The target is the bacterial ribonuclease VapC.

Target sequence: MRRIFLDTSYLQALADERDDLHDRAVAVSESNGFYGGVTTEMVLTELLNALSNRGEYLWQVAIEIVEALRDDPNIEIIPQTTDQFENAIKFYQQRLDKGYSLTDCASMLVMKEQGLWEIMTYDRHFTQEGFNALLRDN

Starting antibody Fv, numbered sequentially along each chain: VH: QVQLQQSGPELVKPGASVKISCKASGYISPFDYINWVKQRPGQGLEWIGRISPSYDKINYSEKFKGKATLTADKSSSTAYMHLSSLTSVDSAVYFCARQIYLLGGSKIFDYWGQGTSVTVSS VL: DILLTQSPAILSVSPGERVSLSCRASQSVNKYLHWYQQRTNGSPRPLIKYTNKLVSGIPSRFSGSGSGTDFTLNINSVESEDIADYFCQQVFSEPLTFGAGTKLELK

Here is the predicted structure of the unmutated complex.
Amino acid sequence: MRRIFLDTSYLQALADERDDLHDRAVAVSESNGFYGGVTTEMVLTELLNALSNRGEYLWQVAIEIVEALRDDPNIEIIPQTTDQFENAIKFYQQRLDKGYSLTDCASMLVMKEQGLWEIMTYDRHFTQEGFNALLRDN
Amino acid sequence: QVQLQQSGPELVKPGASVKISCKASGYISPFDYINWVKQRPGQGLEWIGRISPSYDKINYSEKFKGKATLTADKSSSTAYMHLSSLTSVDSAVYFCARQIYLLGGSKIFDYWGQGTSVTVSS
Amino acid sequence: DILLTQSPAILSVSPGERVSLSCRASQSVNKYLHWYQQRTNGSPRPLIKYTNKLVSGIPSRFSGSGSGTDFTLNINSVESEDIADYFCQQVFSEPLTFGAGTKLELK
Repeated sequence: MRRIFLDTSYLQALADERDDLHDRAVAVSESNGFYGGVTTEMVLTELLNALSNRGEYLWQVAIEIVEALRDDPNIEIIPQTTDQFENAIKFYQQRLDKGYSLTDCASMLVMKEQGLWEIMTYDRHFTQEGFNALLRDN
Repeated sequence: QVQLQQSGPELVKPGASVKISCKASGYISPFDYINWVKQRPGQGLEWIGRISPSYDKINYSEKFKGKATLTADKSSSTAYMHLSSLTSVDSAVYFCARQIYLLGGSKIFDYWGQGTSVTVSS
Repeated sequence: DILLTQSPAILSVSPGERVSLSCRASQSVNKYLHWYQQRTNGSPRPLIKYTNKLVSGIPSRFSGSGSGTDFTLNINSVESEDIADYFCQQVFSEPLTFGAGTKLELK
């Protein structure tokens, strides 16, 4: 089964109808058919933090997304570990000139470890590291 | 919390058409797909199709293509099902049901309308 | 289309009994199988999602198991309010399909 990494930019775009990427995120989700997903607790933390103070509606939508991901047996949520955090910091330090976030670094390491090539993101940083960013026009 | 309110019972003659409404109220998320389900007396449930929240994507069961047409009005949060060329086998209770359709859709139908009885009699 | 076969069609029980309701799929649906309860003249009520996950607000006497093609709904001590029709549903592939149901009735 095809497995796709789910990034914060994609999940935020799904949650907020006013997001510039909302329509694209919905369209890409609907066009990819049946697939499995992988994300991380760091990504979910980022999502929940980003939507925590934007009103009750978006707060509830963010929770709904997290619960949907936790419920689906073909969605894997990678737990945060000390080793992952430390490895992400090392990668972050090696890419200081790229401006990657720690979350991006952690996600890229998970993708490499799992053999994942496709990611639901608009973030150009993933393209720069050789991944296929499905929300981008190329 | 979501509530789905359907239009009332229909008694019609063979060959007629009906349009059933399903109005959503309460918390409405951008993933709230509306599914339509048929139940004949003593029979199981048959999936007719579903319509996306943007109302630009509609999926039909092949069995119901040509029989059912799904539409919606986003401003009133109301989905509609039009049934055409009715015969006795179309007599049933019709339900609308919400499904959160995320990542290819696999969620349970978590909120259901009360059902609309359609009776086709000669 | 994926055919779901439920057995038995009718099950008569006394309060307090443990019951098991079967649902078999004509091909694998992974764990994408849901269960619904429908009381007389009522709408279906979500009961078990993804084979074995209890829907919020459903009593813990309900449980589900299985994967692939063979699935079971269990009620470990039937109560009078559990008298209803029970339907399985697959959401693995379109068209979405339901079983014909099991009617649970009191002896």

All structures and outcomes here come from prediction, and none has been measured at the bench.

The first trial makes the edit VH Phe31Ile in CDR-H1, and predicted affinity rises. The phenylalanine lies against the target's Leu14, Val61 and Ile65, a hydrophobic patch on its helices, whereas the isoleucine only grazes Leu14 and Ile65. VH Tyr27 and Pro30 let go of target Val61, VH Ser29 takes it up, and VH Leu102 reaches target Leu69. The smaller side chain may let the loops settle differently, though the contacts alone do not explain the gain. This design becomes the current lead.

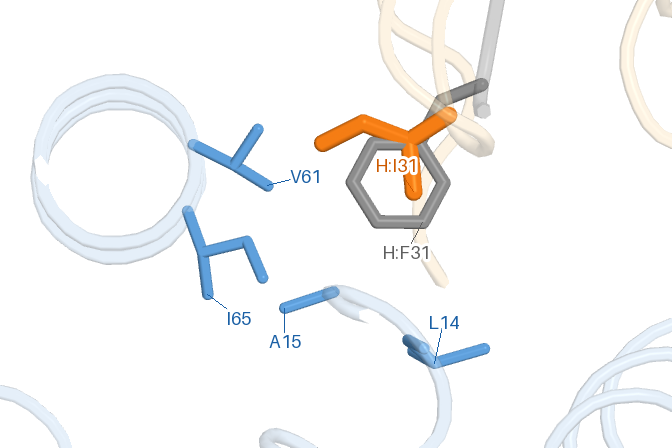
VH Phe31Ile near target Leu14, Val61 and Ile65, with the old side chain gray, the new one orange and the target's residues blue. The close-ups each come from a single predicted structure, whose polar contacts are dashed; the discussion ignores those that don't recur across predictions.

The second trial combines VH Tyr27Glu with VL Tyr32His and comes out behind in the prediction. The glutamate keeps the tyrosine's contact with target Tyr57. In CDR-L1, VL Tyr32 covers the target's loop residues Phe34, Asp72, Pro73 and Asn74, hydrogen bonding to Asp72 and Asn74, while histidine retains only Phe34 and the Asn74 bond. Neighboring VL Asn30 and Lys31 lose their contacts too. That makes the histidine the likelier cause, although the edits are not separated.

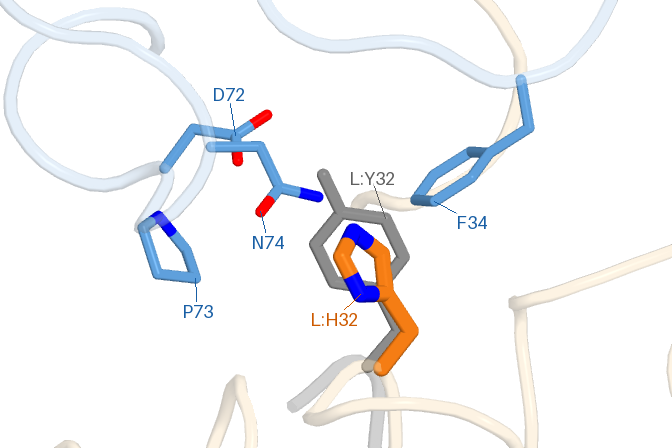
VL Tyr32His with target Phe34, Asp72, Pro73 and Asn74.

In the third trial, VH Tyr27Asn is predicted to be tolerated. The ring's contact with target Tyr57 disappears, and the asparagine finds no lasting partner. This aromatic pairing therefore seems to contribute little. With nothing gained overall, the current lead keeps its tyrosine.

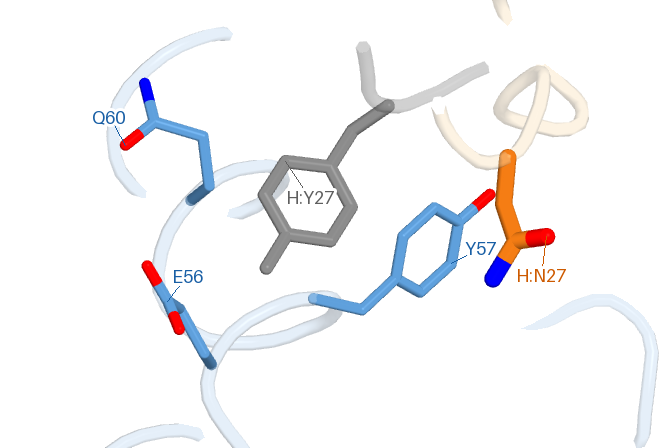
VH Tyr27Asn near target Tyr57 and Gln60.

VH Leu103Phe, the fourth trial, leaves predicted affinity about level. This CDR-H3 leucine nestles among the target's Leu6, Tyr10 and Ile75, and phenylalanine keeps Leu6 and Ile75 while trading Tyr10 for Tyr35. The site apparently accepts either hydrophobic shape without rewarding extra bulk, and the leucine stays.

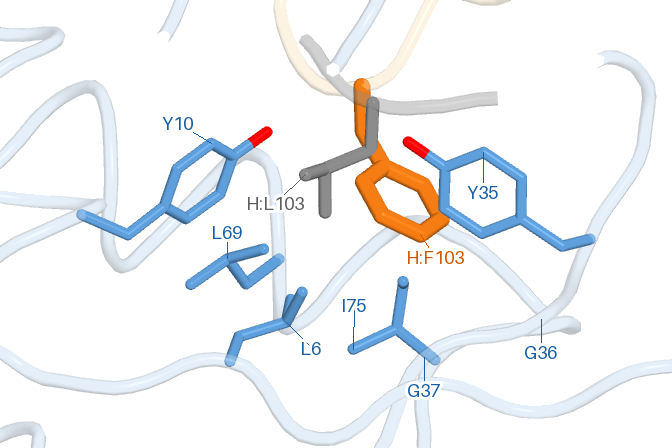
VH Leu103Phe among target Leu6, Tyr10, Tyr35 and Ile75.

The fifth trial tries VH Ser54Asn in CDR-H2, and the prediction hardly moves. Serine and asparagine both just brush the target's Glu17, so one small polar group replaces another at the edge of the interface. The edit is not carried forward.

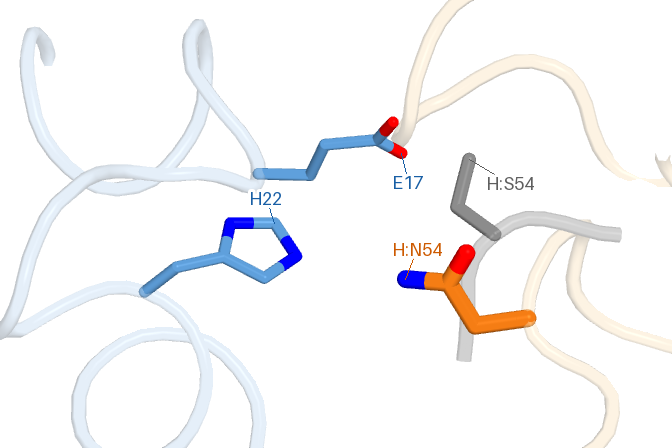
VH Ser54Asn near target Glu17 and His22.

With VL Phe92Leu in the sixth trial, predicted affinity falls. Both side chains reach from CDR-L3 to the target's Phe34, but the surroundings loosen with leucine: VL Asn30 loses its hydrogen bond to target Asn74, VL Lys31 leaves target Pro73, and VL Tyr32 no longer rests against target Asp72. The aromatic ring may help position CDR-L1 as well as meeting Phe34, so keeping the direct contact is not enough. The phenylalanine remains.

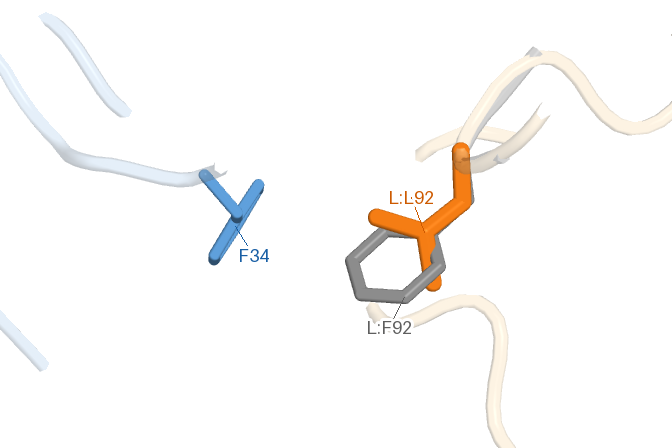
VL Phe92Leu beside target Phe34.

The seventh trial, VH Tyr55Asp in CDR-H2, is predicted to be advantageous. The tyrosine leans on the target's helical His22 and Val26, and the aspartate replaces that contact with a hydrogen bond to His22. Nearby, VH Lys57 leaves target Glu30 and forms a salt bridge with target Asp23. A short carboxylate is a good partner for histidine, and removing the ring may free the lysine to pair its charge. The edit joins VH Phe31Ile in the current lead.

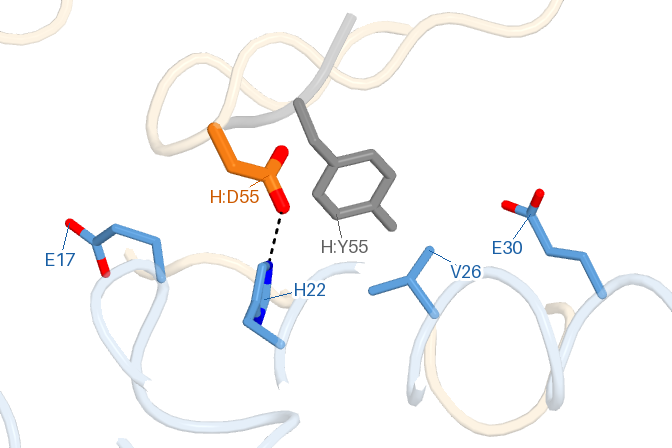
VH Tyr55Asp with target Glu17, His22, Val26 and Glu30.

The eighth trial introduces VH Ser54Lys and VH Gly105Arg together, and the pair comes out ahead in the prediction. The serine, by now hydrogen bonded to target Glu17, gives way to a lysine that lies along that residue. In CDR-H3, where glycine had no stable contact, arginine lies against target Phe34, hydrogen bonds to the backbone of target Tyr35 and forms a salt bridge with target Asp72. VH Ser106 gives up its bond to Asp72, while VH Leu103 gains a backbone hydrogen bond to Tyr35.

Arginine's long chain and flat, charged tip suit a spot where an aromatic ring adjoins an acid. Its contacts are the more striking, but neither edit is tested alone, so the credit belongs to the pair. Both enter the current lead.

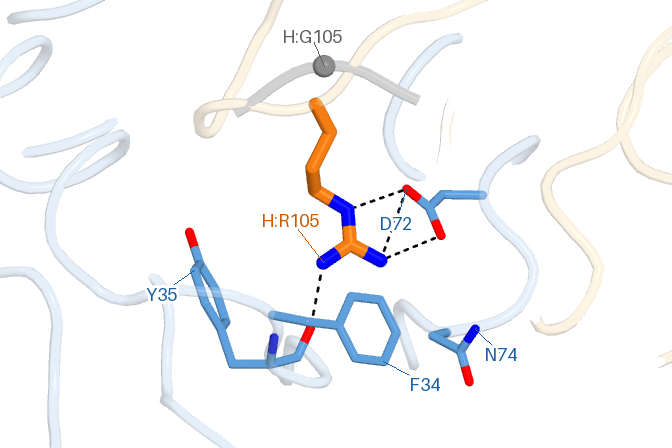
VH Gly105Arg with target Phe34, Tyr35, Asp72 and Asn74.

Pairing VH Tyr27Asn with VL Tyr32Trp in the ninth trial is predicted to be damaging. The asparagine gives up target Tyr57 and Val61 for a glancing contact with Gln60. The tryptophan still meets the target's Phe34 and Asp72 and bonds to Asn74, but loses Pro73 and the hydrogen bond to Asp72. VH Arg105 also comes away from Phe34, and VL Asn30 from Asn74. Since the asparagine was tolerated in an earlier design, suspicion falls on the tryptophan, and neither edit is kept.

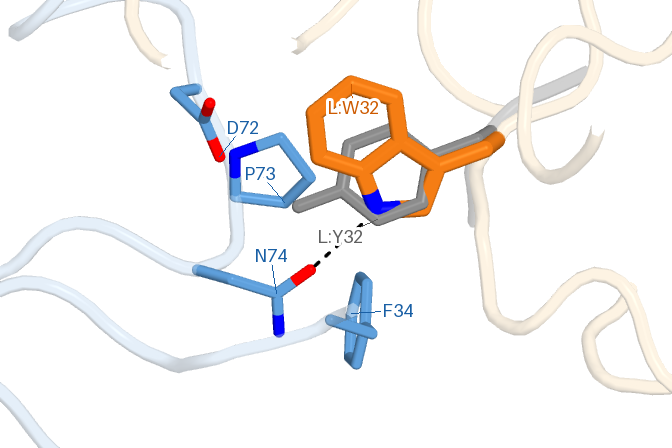
VL Tyr32Trp beside target Phe34, Asp72, Pro73 and Asn74.

The tenth trial couples VH Tyr27Asn with VL Lys53His, with no clear change in predicted affinity. The asparagine only skims target Tyr57 and Gln60. In CDR-L2, the lysine's hydrogen bond to the backbone of target Asp71 is lost, and histidine offers no steady replacement. Both original contacts look dispensable here, perhaps in part because VL Lys49 and VH Lys107 also engage Asp71. The current lead is unchanged.

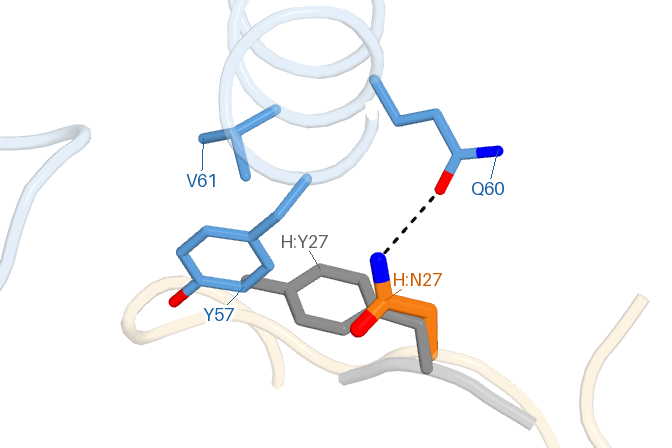
VH Tyr27Asn near target Tyr57, Gln60 and Val61.

In the eleventh trial, VL Tyr32Trp and VL Lys53His together are predicted to be tolerated. The tryptophan touches target Phe34 and Asn74 without the tyrosine's hydrogen bonds, the histidine again lacks a partner, and VH Arg105, VL Asn30 and VL Lys31 all lose contacts. Meanwhile CDR-H1 draws closer, with VH Ser29 and Ile31 engaging target Glu64 and VH Pro30 meeting target Val61. Those gains might offset the losses, but it is unclear how these edits would produce them. The pair is not adopted.

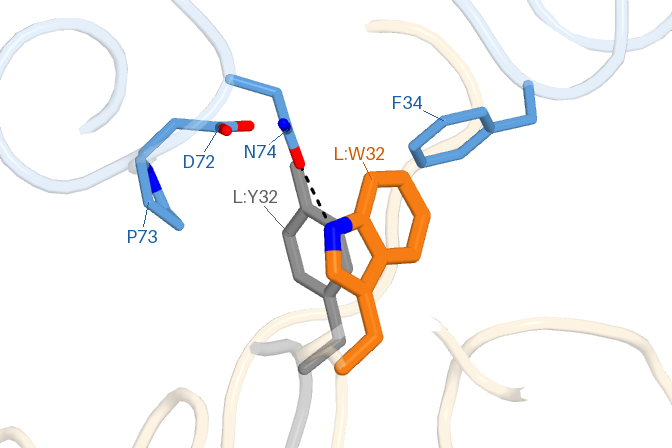
VL Tyr32Trp near target Phe34, Asp72, Pro73 and Asn74.

The twelfth trial makes VL Tyr32Trp alone, and predicted affinity drops. Tryptophan covers the same target residues as tyrosine and keeps the Asn74 hydrogen bond, but misses the one to Asp72. Once more VH Arg105 leaves target Phe34 and VL Asn30 loses Asn74. A bulkier ring with no hydroxyl seems to fit this corner less well, and it can account for the ninth trial's decline. The same losses were absorbed in the eleventh, however, so the penalty appears to depend on context. The tyrosine stays.

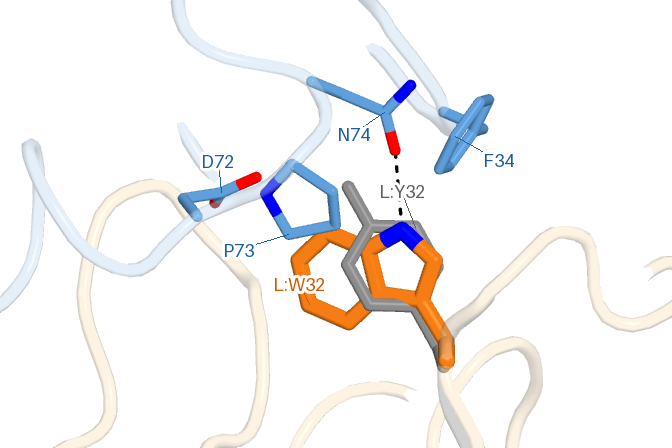
VL Tyr32Trp with target Phe34, Asp72, Pro73 and Asn74.

VH Asp32Asn, in the thirteenth trial, comes out about even in the prediction. The CDR-H1 aspartate sits close to the like charge of target Glu64. Asparagine hydrogen bonds to that glutamate instead, and VH Ser29 and Ile31 engage it too. Removing a repulsion would ordinarily help, and the contacts do not show why it brings no benefit here. The current lead retains the aspartate.

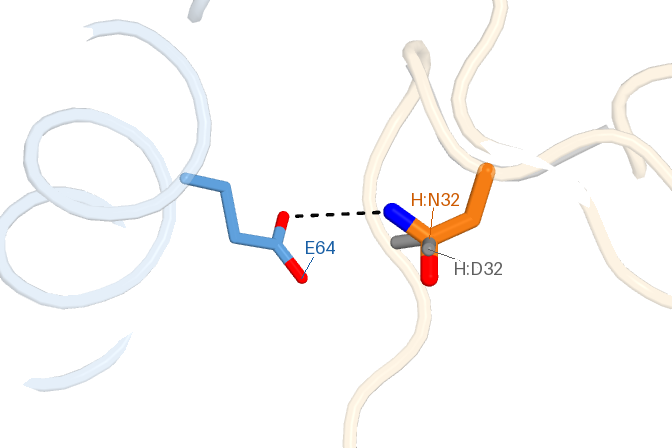
VH Asp32Asn beside target Glu64.

The fourteenth trial joins VH Tyr101Gln to VL Lys53Ile and falls behind in the prediction. The CDR-H3 tyrosine both rests against target Glu30 and hydrogen bonds to it, and glutamine does neither. The isoleucine touches target Asp71 but cannot bond to its backbone. VH Lys57 also loses its salt bridge to target Asp23, and VH Leu103 its hold on target Tyr35 and Leu69, despite some new contacts nearby. Losing the VL Lys53 bond was tolerated with histidine, which points toward the missing tyrosine, though a nonpolar isoleucine beside an acid could also contribute. Neither edit is kept.

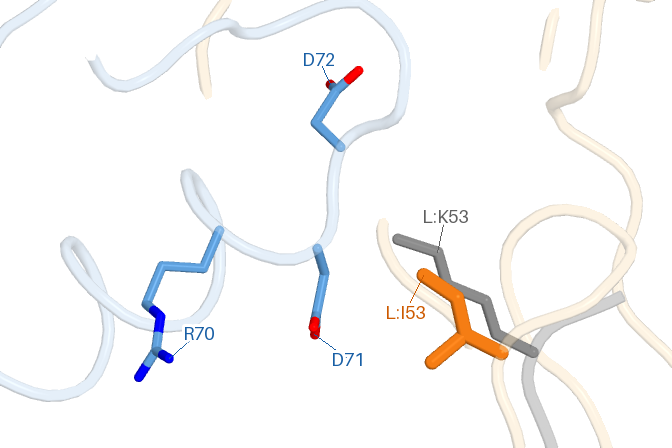
VL Lys53Ile near target Arg70, Asp71 and Asp72.

The best design is therefore the lead from the eighth trial, carrying VH Phe31Ile, Ser54Lys, Tyr55Asp and Gly105Arg with VL unchanged. It comes out far ahead of the start in the prediction, and its interface is modelled with confidence.

Final sequence: VH: QVQLQQSGPELVKPGASVKISCKASGYISPIDYINWVKQRPGQGLEWIGRISPKDDKINYSEKFKGKATLTADKSSSTAYMHLSSLTSVDSAVYFCARQIYLLGRSKIFDYWGQGTSVTVSS VL: DILLTQSPAILSVSPGERVSLSCRASQSVNKYLHWYQQRTNGSPRPLIKYTNKLVSGIPSRFSGSGSGTDFTLNINSVESEDIADYFCQQVFSEPLTFGAGTKLELK

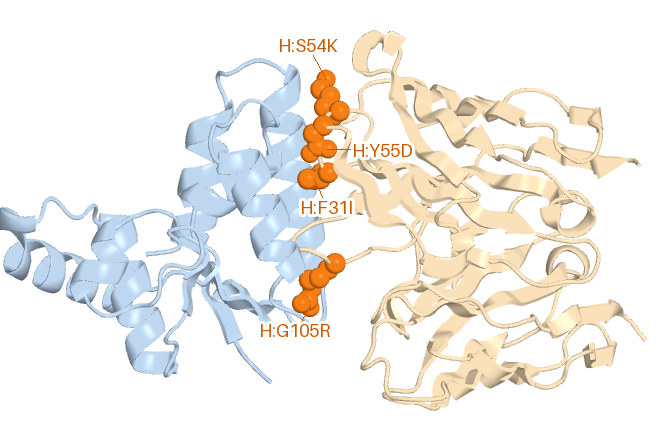
The whole final complex, with the target pale blue, the binder pale orange and the side chains that differ from the start as orange spheres.

On this target, the predictions favor hydrophobic side chains at the center with polar and basic partners around them. VH Leu102 covers the target's Leu14 and Ile65, VH Leu103 meets Tyr10 and Leu69 and can also be phenylalanine, and isoleucine is preferred to phenylalanine at VH 31, beside target Val61. The target's acids are met by VH Lys57 at Asp23, VH Tyr101 at Glu30, and VH Lys107 and VL Lys49 at Asp71. VH Arg105 at Asp72 and VH Lys54 at Glu17 are favored as a pair, and target His22 is better served by aspartate than tyrosine at VH 55.

Around the target's Phe34 and its loop from Asp72 to Asn74, the predictions favor keeping VL Tyr32 and VL Phe92. They argue against tryptophan at VL 32 and leucine at VL 92 and, less certainly because the edits came in pairs, against histidine at VL 32, glutamine at VH 101 and isoleucine at VL 53. Asparagine at VH 27, 32 or 54 appears acceptable but brings no predicted gain.